# Mutating a minibinder against a THAP4-like beta-barrel

The target is a THAP4-like heme-binding beta-barrel domain-containing protein from Verrucomicrobiota.

Target sequence, possibly a single domain: MKSLLSALLTASLLLTSQASAADLNQHPFFKHLIGEWEAEGELKNENNDPVTVKETWTGRVDAEDTFSIEGSRTINGDTQKFTWTYTRSAATDNFEAILTGGDGQPLRFESSFTEEPLALTLKAITGNGSANISVEDTFADEGKDKDTLTSKVTFTGDQGQTTLQGTITHKKKKAP

Starting binder: DDDESSLSFPSRLARAISLAVRLINNDDDDDAEDALIRLLSSFSDEELDFLDRVIRFFLFRFPERIRRRR

Structure prediction before any mutation:
């Protein structure tokens, strides 16, 4: 009797785990990124020298623990393909984000997620401590549909000096 | 503040990116070019590799004059 009750509860948890295998489709942040997006923005150094950014990208759930963004970026007139791959850690509630593009080695980011405010923050990972490169992704809170995403990008030194910063605004192309 | 070789890697990287952006916008800026070359001489091979990856993703290319002078 105790074994049968345990088996039923375990089977229910396994069925819930199979439903949660698609839980990135229901993740509070990533569910809103599914679809096609276009973006534009500008980064500036402390001398106000600009870097213009334009993107088109598609977000999708690729696997149980993997969300991917694939697209094209145009920076100062040059266009390259890029991919973000977010992989959920089994040991933590965080995602590791890997940015791939061009012919170089990938750039790795640690991410942290909050619900209030709804935000995803990426910080670059280096082999010998930290480069202070961060991206803070938040939704504009004017609408119910989460169709506008804002990425704040900053490059800072140890003393908090910001040497490149700006905002990239993403808009969803195909509202349901 | 005035001793760049004693700066931490995050500070040296942030400054290198600022100078690279300046050179992309004005590739005839000899003062910025010289400053960046001096700064890069303080980087280890591993630090240069990371900087190169950052440049490839955010700027797409290292300024050509810098590559040739190194």
């Amino acid at each position: 009797m105790k074994s049968l009750l345990s088996a039923l509860l375990t089977a229910s948890l396994l069925l819930t785990s199979q439903a949660s295998a698609a839980d990135l489709n229901q993740h509070p942040f990533f569910k809103h990124l599914i679809g096609e997006w276009e973006a534009e923005g500008e980064l500036k150094n402390e001398n106000n020298d600009p870097v213009t950014v334009k993107e088109t990208w598609t977000g999708r759930v690729d696997a149980e623990d993997t969300f991917s963004i694939e697209g094209s970026r145009t920076i100062n007139g040059d266009t390259q393909k890029f991919t973000w791959t977010y992989t959920r850690s089994a040991a933590t509630d965080n995602f590791e984000a890997i940015l791939t593009g061009g012919d170089g080695q990938p750039l790795r980011f640690e991410s942290s997620f909050t619900e209030e405010p709804l935000a995803l923050t990426l910080k670059a990972i280096t082999g010998n401590g930290s480069a202070n490169i961060s991206v803070e992704d938040t939704f504009a809170d004017e609408g119910k549909d989460k169709d506008t995403l804002t990425s704040k990008v900053t490059f800072t030194g140890d003393q908090g000096q910001t040497t490149l910063q700006g905002t990239i605004t993403h808009k969803k192309k195909k509202a349901p | 503040d005035d001793d760049e070789s004693s700066l931490s890697f995050p500070s040296r990287l942030a400054r290198a990116i600022s100078l690279a952006v300046r050179l992309i916008n004005n590739d005839d800026d000899d003062d910025a070019e010289d400053a960046l070359i001096r700064l890069l001489s303080s980087f280890s091979d591993e630090e240069l590799d990371f900087l190169d990856r950052v440049i490839r993703f955010f700027l797409f290319r290292f300024p050509e004059r810098i590559r040739r002078r190194r």

The site combines hydrophobic strand residues, including target Val51, Leu99, Leu107, Ile133 and Phe155, with polar ones such as Asn45, Asp49 and Asp158. The binder meets it mainly through helices 1 and 3.

All structures and binding outcomes here are computed, not measured. Each design mutates the best binder so far, called the reference. Residues belong to the binder unless introduced as the target's.

## Ser11→Thr, Arg61→Pro

Q: Ser11 in helix 1 hydrogen-bonds to the backbone of target Asp158, and loop residue Arg61 forms a salt bridge with target Asp78. What do threonine and proline do?

A: The design outperforms the start in silico and becomes the reference. Thr11 keeps the backbone bond and also bonds to the target Asp158 side chain, while Pro61 trades the salt bridge for contact with target Ile75. Either better anchoring or a stiffer loop could help.

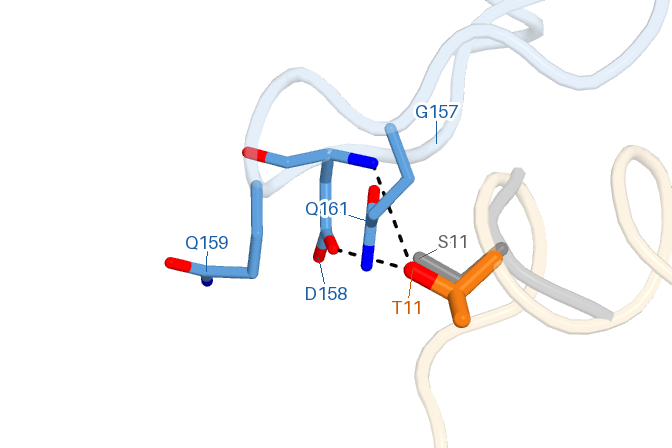
Ser11→Thr near target Asp158, with the old side chain gray, the new one orange and target residues blue. Dashes in these pictures mark polar contacts in a single prediction; some don't hold up in repeat predictions, and the text doesn't count them.

## Leu19→Ile, Arg22→Ser

Q: In helix 1, Leu19 has no lasting target contact and Arg22 grazes target Asn45, Asn47 and Asp49. How do isoleucine and serine fare?

A: They tie with the reference in silico and are not kept. Ile19 remains unengaged, and Ser22 hydrogen-bonds to target Asn45 and Asp49, perhaps merely replacing bonds to water.

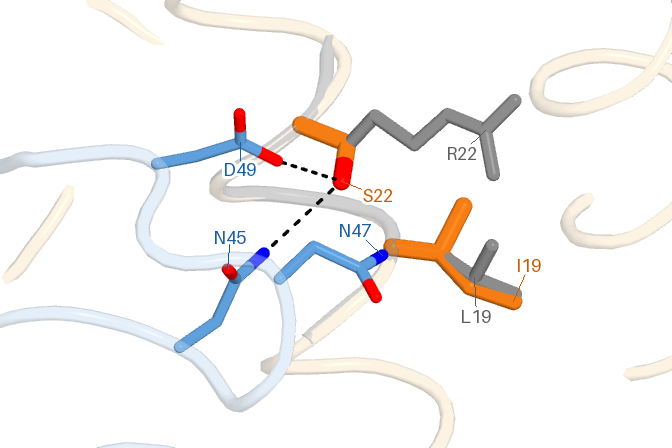
Arg22→Ser and Leu19→Ile with target Asn45, Asn47 and Asp49.

## Phe9→Leu, Thr11→Tyr, Ser18→Tyr, Phe50→Ile

Q: In helix 1, Phe9 skims target Thr126, Thr11 bonds to target Asp158, and Ser18 to target Asn45 and Glu46. Phe50 in helix 3 rests against target Leu107, Thr126, Ala131 and Ile133. What if all four change?

A: The design greatly underperforms in silico and cannot be placed reliably. The tyrosines may crowd polar sites, or isoleucine may underfill the ring's space.

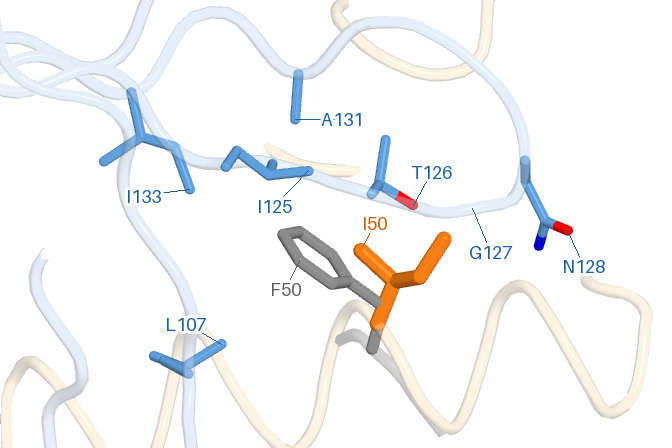
Phe50→Ile, overlaid on the reference pose, near target Leu107, Thr126 and Ile133.

## Thr11→Arg, Leu13→Ala, Asp52→Arg, Phe57→Val

Q: Thr11 bonds to target Asp158, and nearby Leu13 touches target Ile133. In helix 3, Asp52 is unengaged, while Phe57 lies against target Leu99 and Leu107 and bonds through its backbone to target Arg73. What follows these swaps?

A: In silico, the design underperforms by a wide margin. The bonds from positions 11 and 57 disappear, Val57 covers less surface, and neither Ala13 nor Arg52 holds a contact. Lost anchoring and hydrophobic coverage probably both contribute.

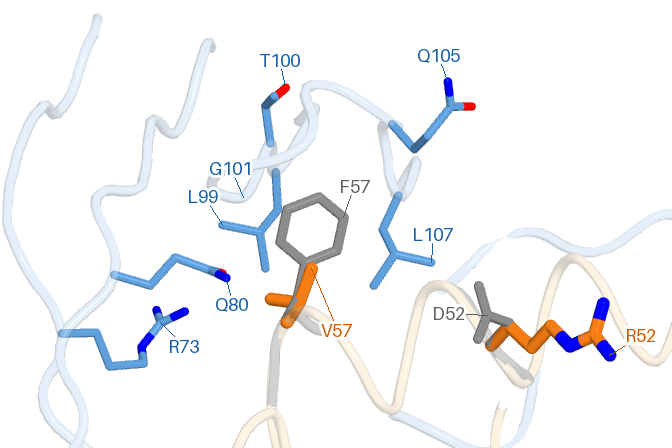
Phe57→Val and Asp52→Arg with target Arg73, Leu99 and Leu107.

## Asn25→Leu, Val54→Ile

Q: Asn25 in helix 1 bonds to the backbone of target Pro50, and Val54 in helix 3 nestles among target Leu107, Ile133 and Phe155. How do more hydrophobic replacements compare?

A: They underperform severely in silico. Leu25 touches target Asp49 and Pro50 without bonding, Ile54 keeps valine's partners, and Ser18, Val21 and Leu59 lose contacts. Added bulk may shift the helices, though neither mutation is isolated.

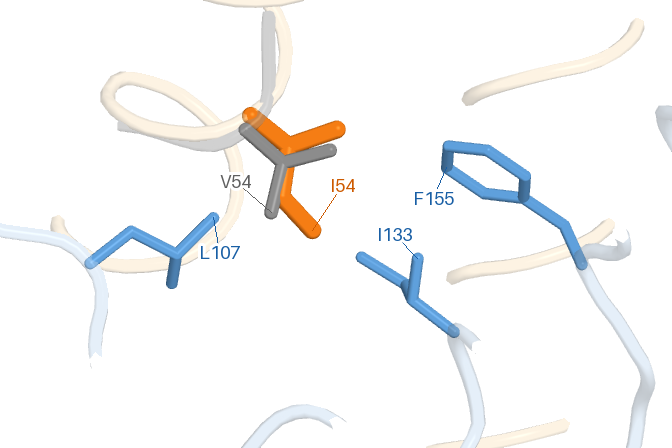
Val54→Ile among target Leu107, Ile133 and Phe155.

## Thr11→Arg, Phe50→Tyr, Phe57→Val, Pro61→Arg

Q: Thr11 bonds to target Asp158, both phenylalanines meet target Leu107, and Pro61 touches target Ile75. What comes of mutating them together?

A: The result heavily underperforms in silico, with no dependable binding geometry. Making one ring more polar and removing another may disrupt hydrophobic packing, but the arginines could also be responsible.

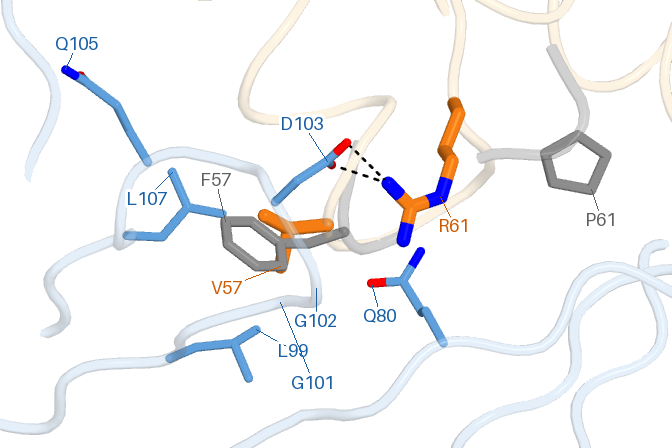
Phe57→Val and Pro61→Arg with target Gln80, Leu99 and Leu107.

## Pro10→Arg, Phe57→Tyr

Q: Pro10 in helix 1 touches target Asp158, and Phe57 covers target Leu99 and Leu107. What do a charge and a hydroxyl change?

A: This design underperforms in silico. Arg10 forms a salt bridge with target Asp158, and Tyr57 bonds to target Asp103 and Gln105, while Leu59 loses target Val51. These contacts do not readily explain the decline.

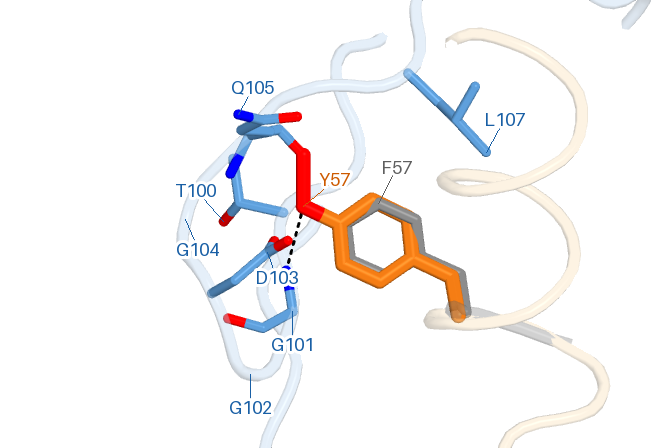
Phe57→Tyr near target Asp103, Gln105 and Leu107.

## Ile17→Val, Arg22→Ser, Arg56→Asn, Phe60→Gly

Q: Ile17 in helix 1 meets target Phe155 and Leu164. Arg22 grazes target Asp49, and Arg56 in helix 3 grazes target Gln80. Loop residue Phe60 lies across target Arg73, Ile75 and Asp78 through Gln80. What happens when all shrink?

A: The design outperforms the reference in silico and replaces it. Val17 keeps its partners, Ser22 bonds to target Asn45 and Asp49, and the Asn56 backbone bonds to target Gln80. Gly60 nearly leaves the interface, while Phe57 exchanges contact with target Leu107 for packing against target Arg73. Less bulk may let the helices settle, but no single mutation earns the credit, and Ser22 brought no evident gain earlier.

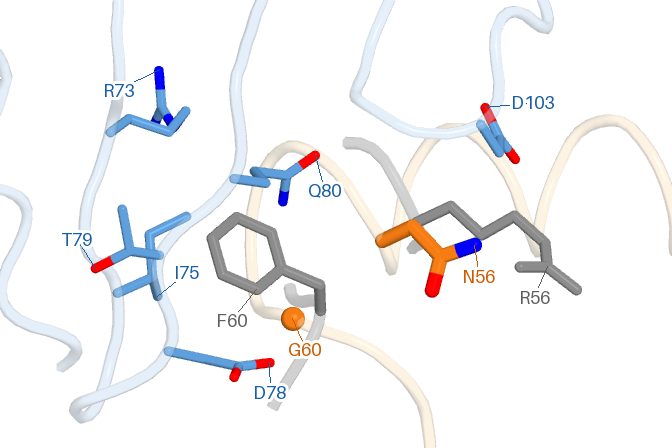
Phe60→Gly and Arg56→Asn with target Arg73, Ile75 and Gln80.

## Ser44→Thr, Asp49→Ser

Q: Neither the binder's loop residue Ser44 nor its own Asp49, in helix 3, steadily touches the target. Does mutating them matter?

A: The design is level with the reference in silico and is set aside. Both replacements also lack contacts, which probably explains the tie.

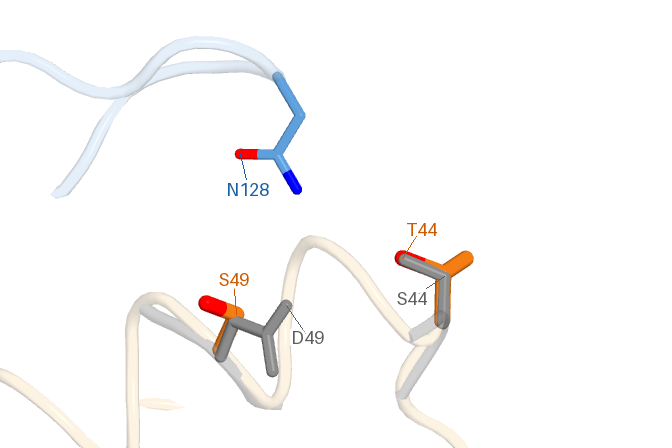
Binder Ser44→Thr and Asp49→Ser with target Asn128.

## Val17→Tyr, Ser18→Asn

Q: Val17 sits against target Phe155 and Leu164, and Ser18 bonds to target Asn45 and Glu46. How do larger residues do?

A: They underperform sharply in silico. Asn18 retains both partners, but Tyr17 loses target Leu164, and Leu13 loses target Ile133 and Phe155. The tyrosine may wedge helix 1 away from the hydrophobic surface.

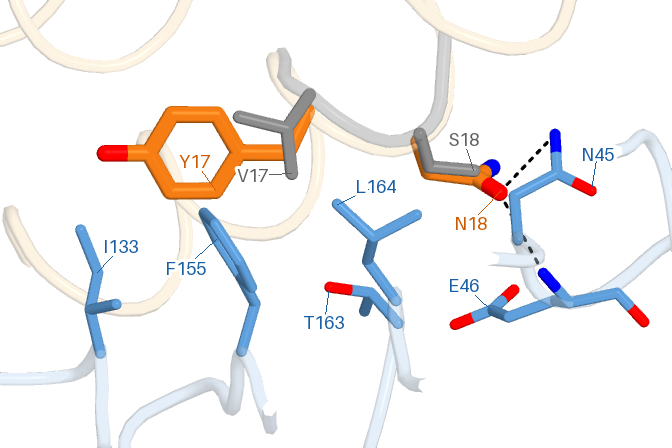
Ser18→Asn and Val17→Tyr with target Asn45, Glu46, Phe155 and Leu164.

## Asn25→Ala, Leu59→Val

Q: Asn25 touches target Asp49 and bonds to target Pro50, while Leu59 in helix 3 meets target Val51. What does trimming them do?

A: Performance in silico is about unchanged, so the reference stays. Ala25 loses the bond and Val59 makes only glancing contact, while Asn26 gains a bond to target Asp49. The original contacts appear replaceable.

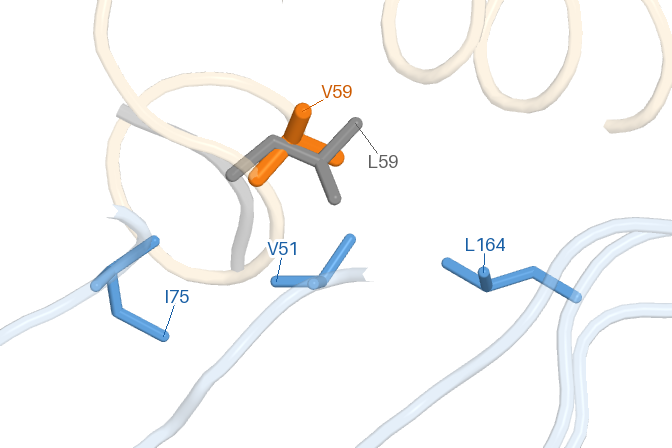
Leu59→Val near target Val51, Ile75 and Leu164.

## Ala20→Asn, Asp27→Pro

Q: Ala20 in helix 1 and Asp27 in the following loop lack stable target contacts. What is the effect of asparagine and proline?

A: The design roughly matches the reference in silico and is not adopted. Neither newcomer engages the target, suggesting some freedom at these positions.

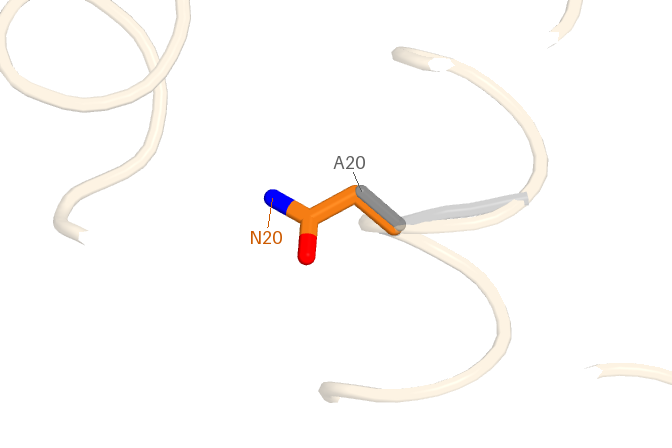
Ala20→Asn, with no target residue near enough to draw.

## Thr11→Arg, Val17→Leu, Val21→Met, Ile24→Asp

Q: Along helix 1, Thr11 bonds to target Asp158, Val17 meets target Phe155 and Leu164, Val21 meets target Asn45, Asp49 and Val51, and Ile24 brushes target Asn76. How does this remodelled face compare?

A: It underperforms greatly in silico. Met21 reaches further and Asp24 bonds to target Asn76, but Arg11 loses threonine's bonds, Leu17 loses target Leu164, and Ala14 no longer bonds to target Thr163. The longer side chains may displace the helix.

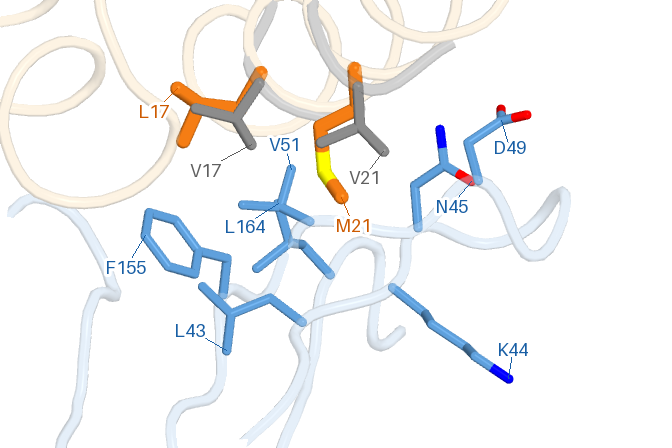
Val21→Met and Val17→Leu with target Val51, Phe155 and Leu164.

## Thr11→Leu, Val17→Trp, Val21→Tyr, Asn25→Leu

Q: These helix 1 positions contact target Asp158, Phe155, Val51 and Pro50, respectively. What do leucines and aromatic rings bring?

A: In silico, the design underperforms badly. Trp17 reaches target Ile133, and Tyr21 bonds to the target backbone at Leu43, Asp49 and Val51. However, positions 11, 14, 18, 22 and 25 lose hydrogen bonds, suggesting that the rings disturb a close fit.

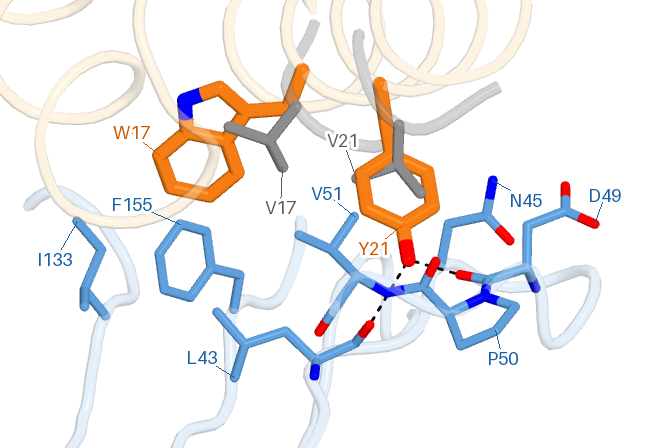
Val21→Tyr and Val17→Trp with target Leu43, Val51, Ile133 and Phe155.

## Leu13→Phe, Ser22→Arg, Asn25→His, Pro61→Lys

Q: Leu13 touches target Ile133 and Phe155, Ser22 bonds to target Asn45 and Asp49, Asn25 bonds to target Pro50, and Pro61 skims target Asp78. Where does this combination land?

A: It underperforms the reference in silico. Phe13 adds target Ala131 and His25 preserves the backbone bond, but Arg22 loses serine's bonds and Lys61 forms no salt bridge. Those lost bonds or a looser loop might contribute.

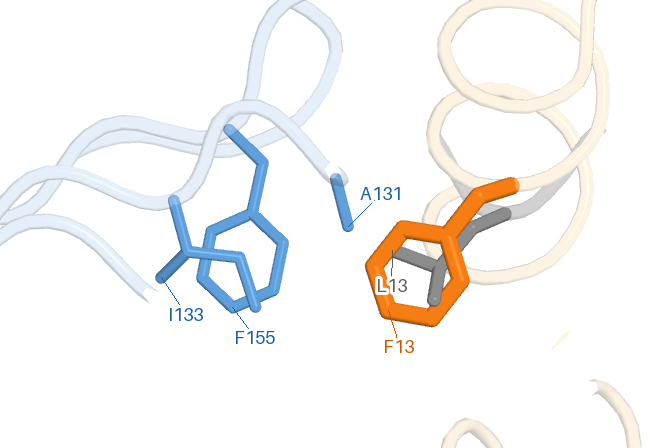
Leu13→Phe beside target Ala131, Ile133 and Phe155.

## Pro10→Tyr, Ser18→Asn, Phe50→Lys, Phe58→Lys

Q: Pro10 brushes target Asp158, and Ser18 bonds to target Asn45 and Glu46. In helix 3, Phe50 covers target Leu107 and Ile133, and Phe58 covers target Ile133, Val153 and Phe155. What results from replacing them?

A: The design underperforms drastically in silico, and its placement is uncertain. A likely cause is the cost of burying charged lysines against a hydrophobic surface, though the other mutations may contribute.

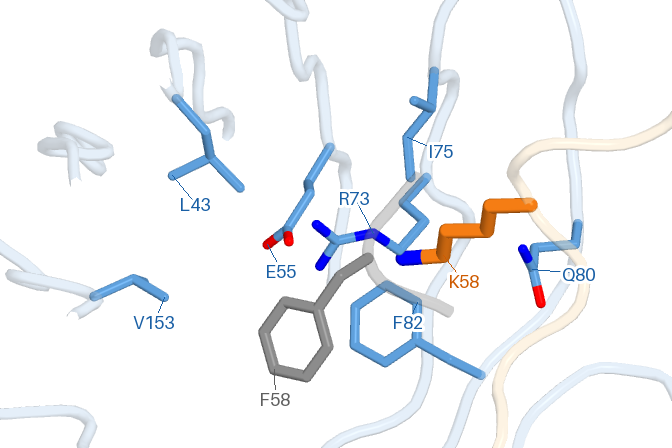
Phe58→Lys, overlaid on the reference pose, near target Arg73, Phe82 and Val153.

## The final design

The best design carries Ser11→Thr, Ile17→Val, Arg22→Ser, Arg56→Asn, Phe60→Gly and Arg61→Pro. It far outperforms the start in silico, with a confidently predicted interface.

Final sequence: DDDESSLSFPTRLARAVSLAVSLINNDDDDDAEDALIRLLSSFSDEELDFLDRVINFFLGPFPERIRRRR

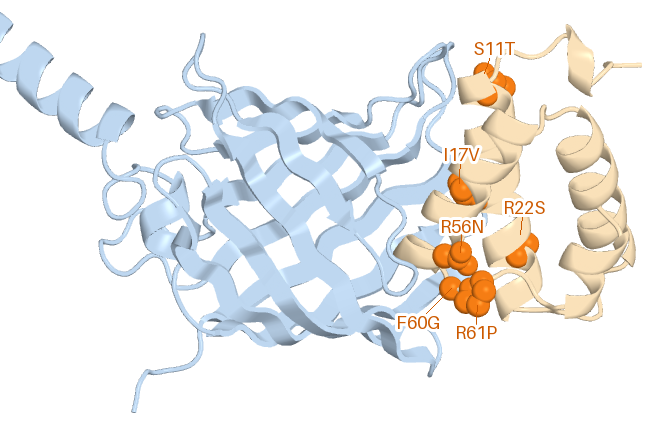
The final complex, with the target pale blue, the binder pale orange and mutated side chains as orange spheres.

## What this target wants

The predictions favor a hydrophobic center: Leu13, Val17, Phe50, Val54 and Phe58 around target Ile133 and Phe155, Phe57 against target Arg73, Phe82 and Leu99, and a compact Val21 by target Val51. Around it, they favor small hydrogen-bonding residues, with Thr11 at target Asp158 and Ser18 and Ser22 near target Asn45. Binder positions 19, 20, 27, 44 and 49 tolerate the mutations tried.

Because mutations come in groups, individual preferences remain inferences. The predictions argue against bulk at positions 11, 17, 18 and 21, against replacing the contacting phenylalanines of helix 3, and against pairing Leu25 with Ile54. Extra contacts alone do not ensure better predicted binding, especially when they disturb the existing fit.